Target: a restriction endonuclease from Alteromonadales (possibly one domain of it), MIDALQQLHSHWPFVILGALLLATLLARRFKPRHVFYRWVAKKHLARLQRIPTAQQQFGFIRSVNPYIFEEMVLTSFERAGCRVKRSTRYSGDGGKDGEVKFRGQWHFVQSKRYASHIKVEHVKAFRALCDKRNVRGVFVHCGRTSKGSWSSLGNNIAMISGGKLLTLLVSHQLPD
Starting binder, a 63-residue minibinder: EEEEFLEDARVIIKFFKDNPEDLKEFEEFLKEEIKDGGDDDEQFQEFFLLIYLKILFEEMKEQ

In silico complex, binder last:
């Protein structure tokens, strides 16, 4: 009896840790990455405002973790006054990060961080998703776009890049 | 599902191993998110993350 009490006392921190780990594993729906990335994204958005030139701002944006870039975009839509629904799984709906409501309509949002030119297949896949669901979409990227070609990707996809991206991320305003 | 949770934990642990000074700021962020009350799902996630990080942080100090 006394030995059992002493053993329990000496292992109390590990018992508590084990119980907490078991509870978090059993929850299964617990997705701590989304909460964490939201916090990091807020720090990055604040840092971005302190960077003096657009060239340096793009350098920073192109170096961030792709998941954090996605969250920076969604947070910026929220700060611009839009309602936002975040995706709960990274692979669930086949290539969207969430949804944003503006001008009375929900839009699918996909953000892609590129160091260089955008990849056409990513835009085509996102368009296919939007077409399949009959929903308008917003494709957001920090890369380089081929002149004119992607602005003509049908009537259901808007593209935010370049100066429009800085308007969103730095000024927290919907770009024109 | 279990693989996603373990990978999420690894990402977070690695960040705070590389940036230990940020841990207190993150704990305060979680406390504010829990206090302000979001969706029940978000509060559940924030509460468990706060407890999980406190336990891991104590183990890192003992190193």
């Amino acid at each position: 009896m006394i030995d059992a009490l002493q053993q329990l006392h000496s292992h109390w921190p590990f018992v508590i840790l084990g119980a907490l780990l078991l509870a978090t594993l059993l929850a299964r729906r617990f997705k701590p990455r989304h909460v964490f990335y939201r916090w990091v994204a807020k720090k990055h958005l604040a840092r971005l405002q302190r960077i003096p030139t657009a060239q340096q701002q793009f350098g920073f944006i192109r170096s961030v973790n792709p998941y954090i870039f996605e969250e920076m975009v969604l947070t910026s839509f929220e700060r611009a006054g839009c309602r936002v629904k975040r995706s709960t799984r990274y692979s669930g709906d086949g290539g969207k990060d969430g949804e944003v409501k503006f001008r009375g309509q929900w839009h699918f949002v996909q953000s892609k961080r590129y160091a260089s030119h955008i990849k056409v297949e990513h835009v085509k896949a996102f368009r296919a998703l939007c077409d399949k669901r009959n929903v308008r979409g917003v494709f957001v990227h920090c890369g380089r776009t081929s002149k004119g070609s992607w602005s003509s990707l049908g009537n259901n996809i808007a593209m935010i890049s370049g100066g429009k991206l800085l308007t969103l991320l730095v000024s927290h305003q919907l770009p024109d | 599902e279990e693989e996603e949770f373990l990978e999420d934990a690894r990402v977070i642990i690695k960040f705070f191993k590389d940036n230990p000074e940020d841990l207190k700021e993150f704990e305060e962020f979680l406390k504010e998110e829990i206090k302000d009350g979001g969706d029940d799902d978000e509060q559940f996630q924030e509460f468990f993350l706060l407890i999980y990080l406190k336990i891991l942080f104590e183990e890192m100090k003992e190193q």
Structures and outcomes here are all computed: each effect reflects how a structure prediction model scored the interface, and no experiment has confirmed any of them.

The first mutant carried E25D + L49M. On binder helix 2, E25 lay against the target's W39 and paired with its K43; on helix 3, L49 packed against the target's F30, P32 and V35. With both swaps applied, contact with the target was predicted to strengthen greatly, and the mutant became the current lead. D25 and M49 kept all of those contacts, while the binder's F26 newly reached V35. The flexible M49 may simply fit its greasy pocket better, but the contacts alone don't explain so large a gain.

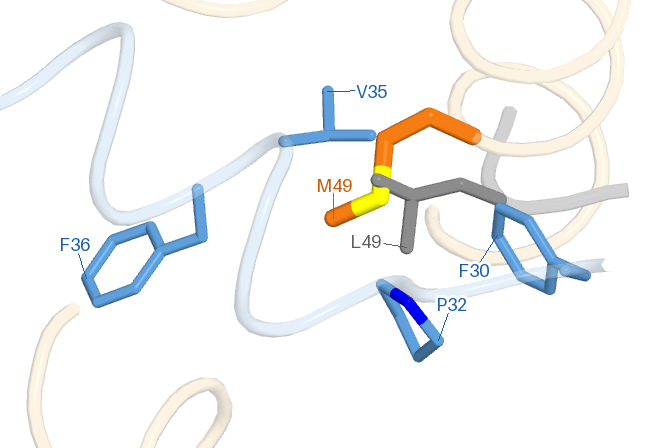
Close-up of L49M, with the old side chain in gray, the new one in orange and the target's F30, P32, V35 and F36 in blue. The close-ups each come from a single predicted structure, whose polar contacts are dashed; some don't hold up in repeat predictions, and the text doesn't count them.

Next came V11Y + D22K + Q45E. V11 on helix 1 only grazed the target's R33, F36 and Y37, D22 on helix 2 packed on W39, and Q45 on helix 3 hydrogen-bonded to the backbone of R29 and K31 while resting on F30. Set against the current lead, this mutant was predicted to be the inferior binder, so the lead stood. Y11 did pack on R33 and F36, and K22 stayed on W39. E45 gained a salt bridge to R38 but lost Q45's backbone bonds and its F30 contact, a trade that may have cost more than it paid.

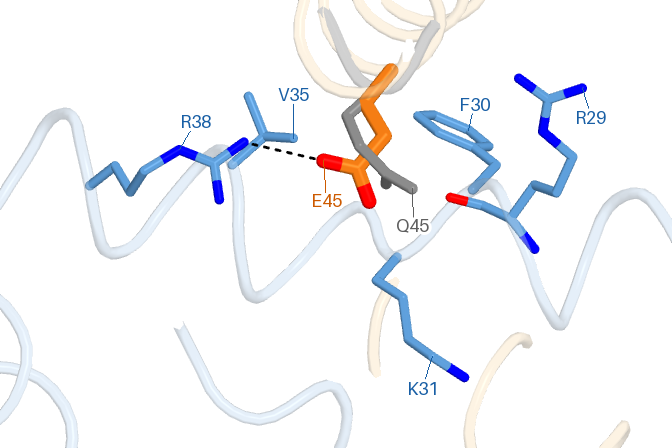
Close-up of Q45E, with the target's R29, F30, K31, V35 and R38.

The next mutant combined F5M + A9L + E42I. In the lead, neither F5 nor A9, both on helix 1, held a steady contact, and E42 on helix 3 sat near the target's E78, negative facing negative. The mutant's affinity was estimated to be higher than the lead's, and all three swaps were carried forward. M5 now packed on F30 and P32, and L9 on P32; I42 just brushed R38. Larger nonpolar side chains over a nonpolar patch, plus the loss of a like-charge clash, plausibly explain the gain, though the three weren't separated.

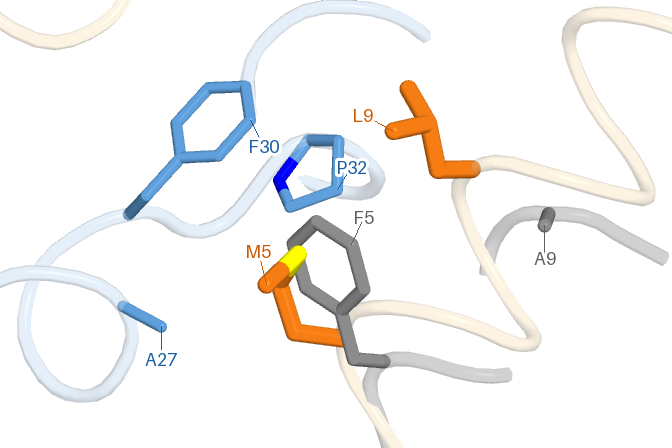
Close-up of F5M and A9L, with the target's A27, F30 and P32.

L9V + F16I + F44H followed. L9 covered P32, F16 on helix 1 packed against F36 and W39, and F44 on helix 3 had no lasting partner. In this model the swaps appeared to leave the binder much worse at binding the target, and the lead was kept. The mutant's placement was too uncertain for its contacts to be read. V9 and I16 are both smaller than what they replaced, so lost nonpolar coverage is a reasonable guess.

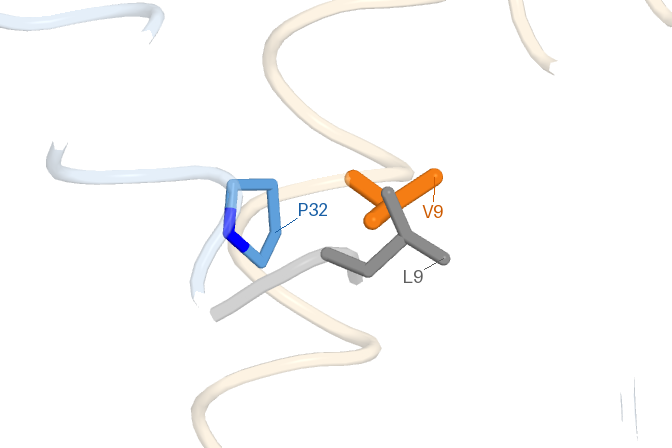
Close-up of L9V, with the target's P32.

I42V + F44Y tested two helix 3 positions with little at stake: I42 only skimmed R38, and F44 touched nothing steadily. The complex was predicted to show essentially unchanged binding, and the lead stayed. V42 skimmed R38 just as I42 had, and Y44 remained without a partner, which fits the flat result.

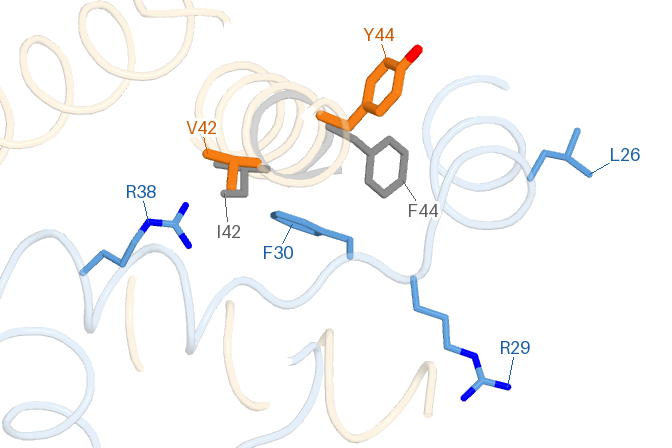
Close-up of F44Y and I42V, with the target's L26, R29, F30 and R38.

The next mutant joined V11W + D22K + Q45E + E46G. V11 had no steady contact by now; D22 packed on W39 and paired with K43; Q45 bonded to the backbone of R29 and K31 and packed on F30; E46 on helix 3 paired with R38. Together the changes seemed to help, by prediction, and all four entered the current lead. W11 packed on F36, and K22 kept W39 but lost the K43 pairing. E45 packed on F30 and V35, held the K31 backbone and took over the salt bridge to R38, while G46 touched nothing. E45 doing the work of two residues may be part of the gain. D22K and Q45E had also been in the weaker V11Y mutant, so their effect may depend on their surroundings.

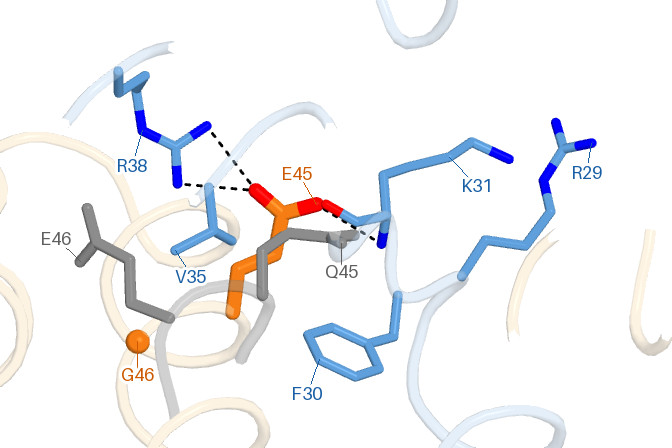
Close-up of Q45E and E46G, with the target's R29, F30, K31, V35 and R38.

F16Y + F29K + E45M came next. F16 packed on F36 and W39, F29 on helix 2 covered R38, W39 and K42, and E45 held the contacts just described. With these swaps, contact with the target was predicted to weaken severely; the lead was retained. The model settled on no reliable pose. K29 would bring positive charge towards R38 and K42, and M45 can't pair with R38, so unfavorable charge is a likely contributor.

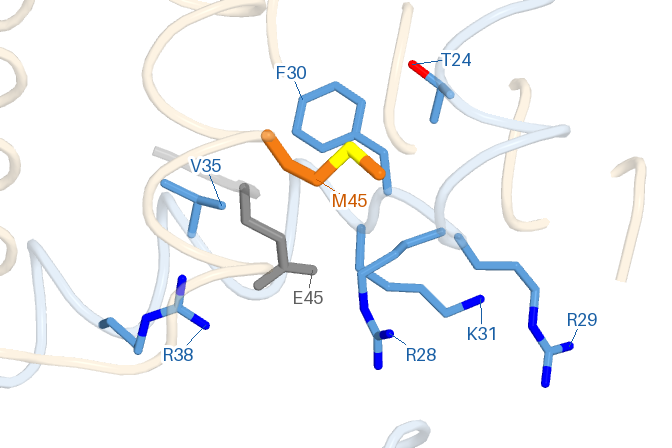
Close-up of E45M, laid onto the earlier design's pose, with the target's T24, R28, R29, F30, K31, V35 and R38.

G38S + D39S altered the loop before helix 3, where neither residue touched the target. Compared with the lead, the mutant was predicted to be nearly indistinguishable, and it wasn't adopted. S38 gained a hydrogen bond to the target's E78, and S39 gained nothing. One polar contact at the edge probably adds little.

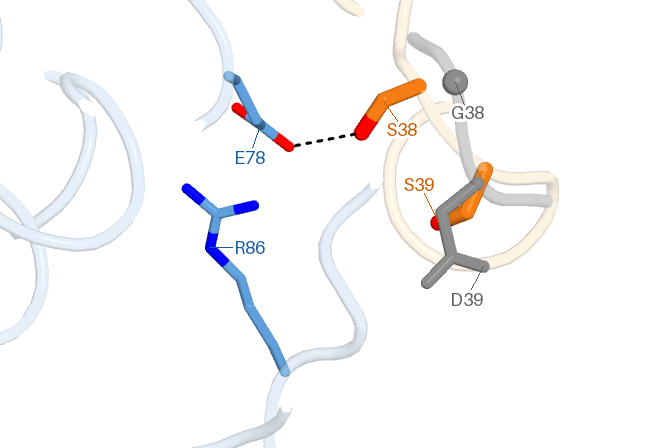
Close-up of G38S and D39S, with the target's E78 and R86.

F26Q + M49S + I51V + Y52F changed one helix 2 residue and three on helix 3. F26 packed on V35 and W39, M49 on F30 and V35, and Y52 on F30; I51 had no steady contact. Affinity was estimated to be far lower than the lead's, and the lead held. No dependable pose emerged. Q26 and S49 put polar groups where nonpolar ones had been buried, which may account for much of the loss.

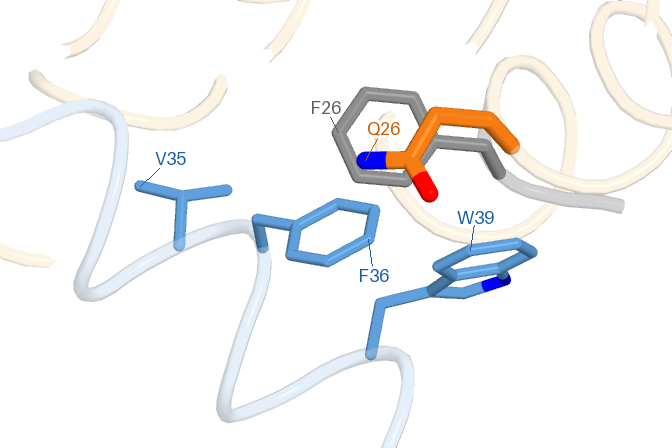
Close-up of F26Q, with the target's V35, F36 and W39.

The mutant F15W + F16M + I42S + E45P touched several contact points at once. F15 and F16 on helix 1 both packed on F36 and W39, I42 packed on R38 and R86, and E45 paired with R38. The model made this binder much worse at binding the target, leaving the lead in place. Its pose couldn't be trusted either. Proline disfavors a helix interior and P45 has no charge for R38, so that swap is one suspect among four.

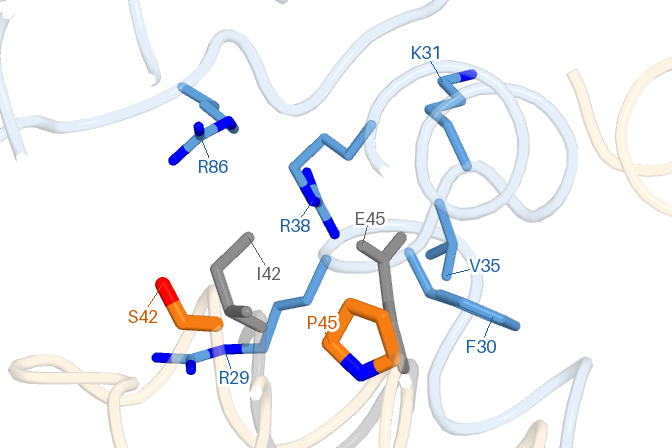
Close-up of E45P and I42S, with the target's R29, F30, K31, V35, R38 and R86.

With E1Y + D8E + I12V, all the changes sat at or near helix 1. E1 in the leading loop touched nothing, D8 packed on P32 and R33 and paired with R33, and I12 packed on P32 and F36. The complex was predicted to show impaired binding, so the lead remained. Y1 gained L25, R28 and the backbone of F30, but E8 traded its salt bridge for a bond to R33's backbone, and the smaller V12 lost F36. Those losses may have outweighed Y1's new contacts.

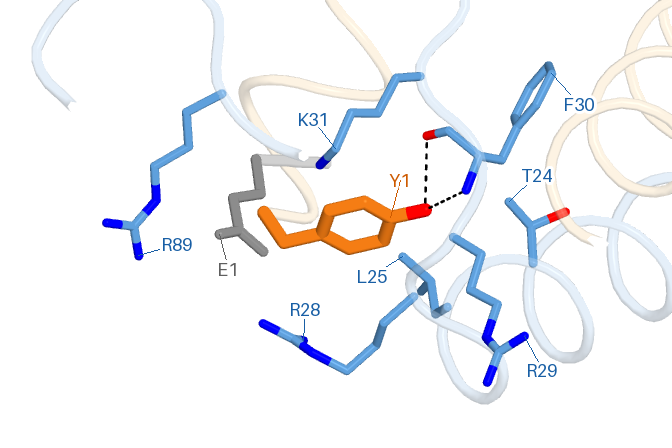
Close-up of E1Y, with the target's T24, L25, R28, R29, F30, K31 and R89.

F48S + Y52M + I55M + E62T ran along helix 3. F48 and Y52 each packed on F30, while I55 and E62 had no steady contact. The change seemed to do next to nothing in the model, and the lead was unchanged. S48 and M52 still lay against F30, and the other two stayed idle, so little was lost.

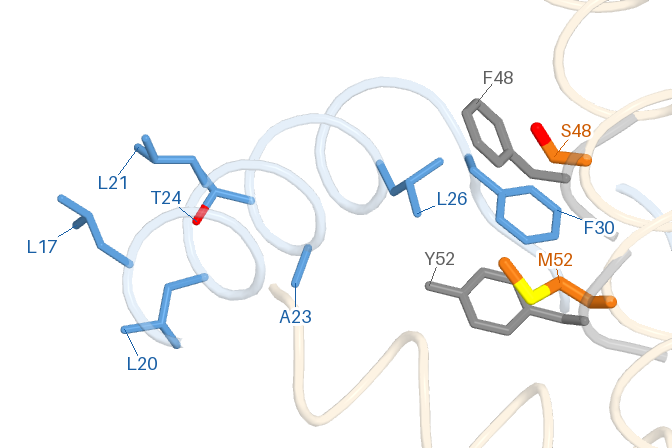
Close-up of F48S and Y52M, with the target's L17, L20, L21, A23, T24, L26 and F30.

G38S + D41E returned to the loop and the start of helix 3, where neither residue had a contact. Binding was predicted to persist almost unchanged, and the lead stood. S38 again bonded to E78, and E41 formed a salt bridge with R29, but F26 let go of V35 and I42 let go of R38. Gains and losses may have cancelled.

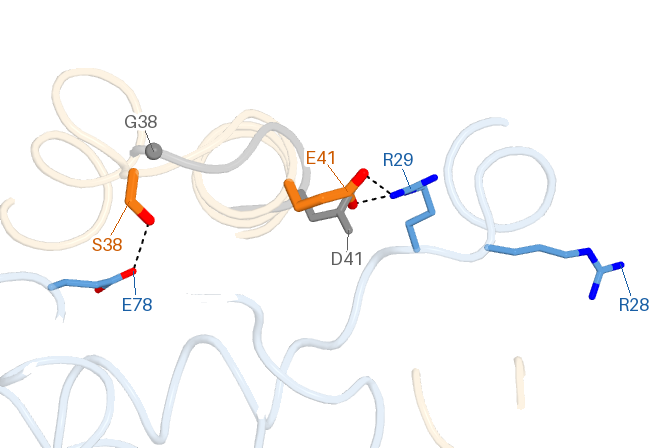
Close-up of D41E and G38S, with the target's R28, R29 and E78.

E1F + I12L + E33D came next. E1 was free, I12 packed on P32 and F36, and E33 on helix 2 paired with R38. Set against the lead, this mutant was predicted to be far inferior and was dropped. F1 only brushed R28, L12 kept both contacts, and D33 paired with R38 and K42. F16 lost F36, but the contacts don't account for so steep a drop.

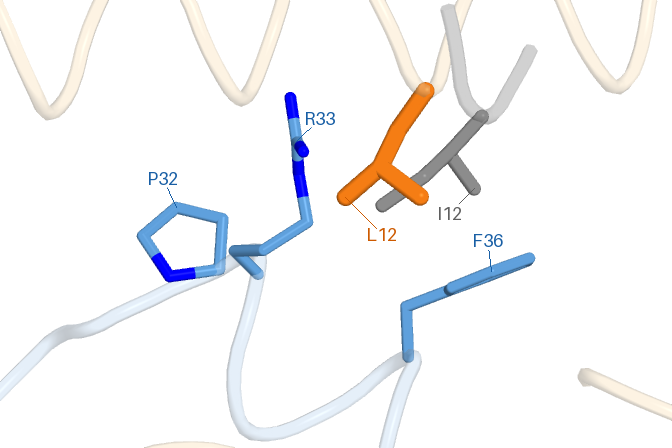
Close-up of I12L, with the target's P32, R33 and F36.

L9E + E59M paired a contact residue with a bystander: L9 packed on F30 and P32, while E59 on helix 3 touched nothing. Affinity was estimated to be far below the lead's, which was kept. The binder shifted in its pose, E9 found no partner, and M5 lost both F30 and P32. A charged side chain on a nonpolar patch is the likely culprit, since position 59 had no contact before or after.

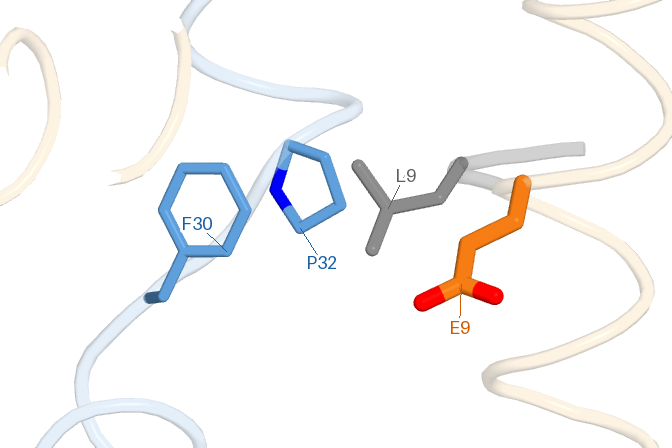
Close-up of L9E, with the target's F30 and P32.

F15H + F26M altered two residues packed on W39; F15 also met F36, and F26 also met V35. The model left this mutant much worse at binding the target, and the lead stayed. H15 kept only F36, and M26 only W39. Reduced nonpolar cover over W39 and V35 fits the drop.

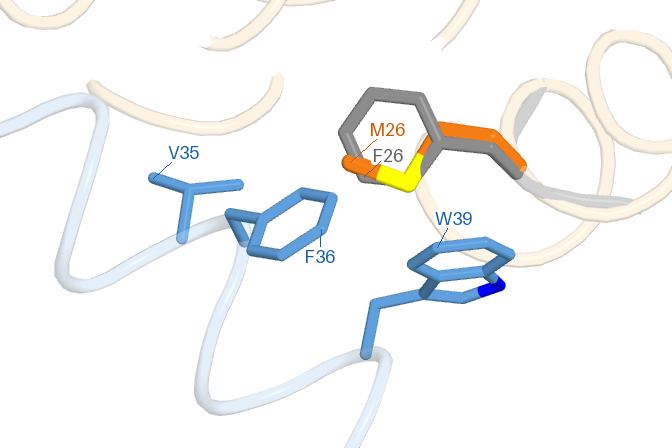
Close-up of F26M, with the target's V35, F36 and W39.

The last mutant was E1Y + E33D + F44I. E1 and F44 had no steady contacts, and E33 paired with R38. The complex was predicted to show impaired binding, and the lead was not replaced. Y1 packed on L25, R28 and F30, D33 kept R38, and I44 only brushed R29, while L9 lost F30. That small loss hardly explains the result.

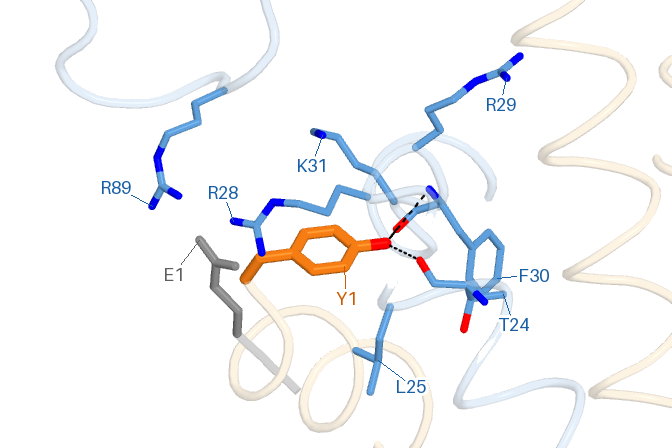
Close-up of E1Y, with the target's T24, L25, R28, R29, F30, K31 and R89.

The overall best was therefore the V11W + D22K + Q45E + E46G mutant, which also carries E25D, L49M, F5M, A9L and E42I, and is predicted to bind far better than the start: EEEEMLEDLRWIIKFFKDNPEKLKDFEEFLKEEIKDGGDDDIQFEGFFMLIYLKILFEEMKEQ

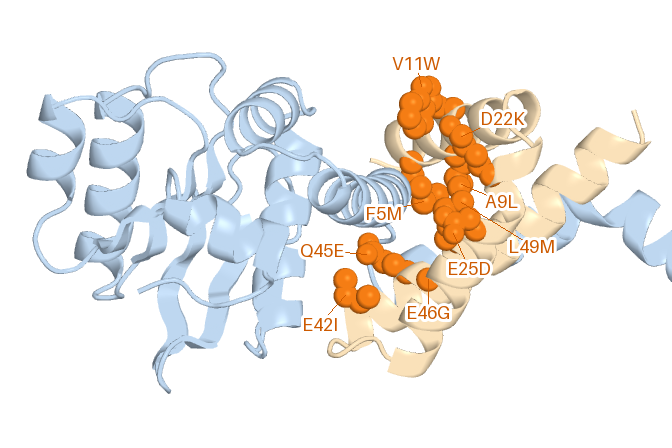
The whole final complex, with the target in pale blue, the binder in pale orange and the side chains that differ from the start as orange spheres.

What this target seems to want is a greasy face with acids around it. The predictions favor nonpolar side chains over its F30, P32, V35, F36 and W39: M5, L9, W11 and I12 on helix 1, F15 and F16 beside them, F26 and F29 on helix 2, and M49 on helix 3. Every mutant that changed 9, 12, 15, 16, 26, 29 or 49 after these residues were in place was predicted to do worse, although most carried other swaps too. The clearest warning is against charge at 9.

Around that face, the target's R33, R38, K42 and K43 favor acids: D8, D25, E32, E33 and E45. Shortening E33 to D appeared only in losing mutants, always in company, so keeping E is the cautious choice. E45 did well once W11 and G46 were present, and losing its charge coincided with large predicted drops. Position 42 appears to suit I or V, away from the like charge of E78. Positions 38, 44, 48 and 52 look more forgiving, since S38, Y44, S48 and M52 made little predicted difference. New contacts at the edge, such as those of Y1 or E41, shouldn't be expected to make up for a disturbed core.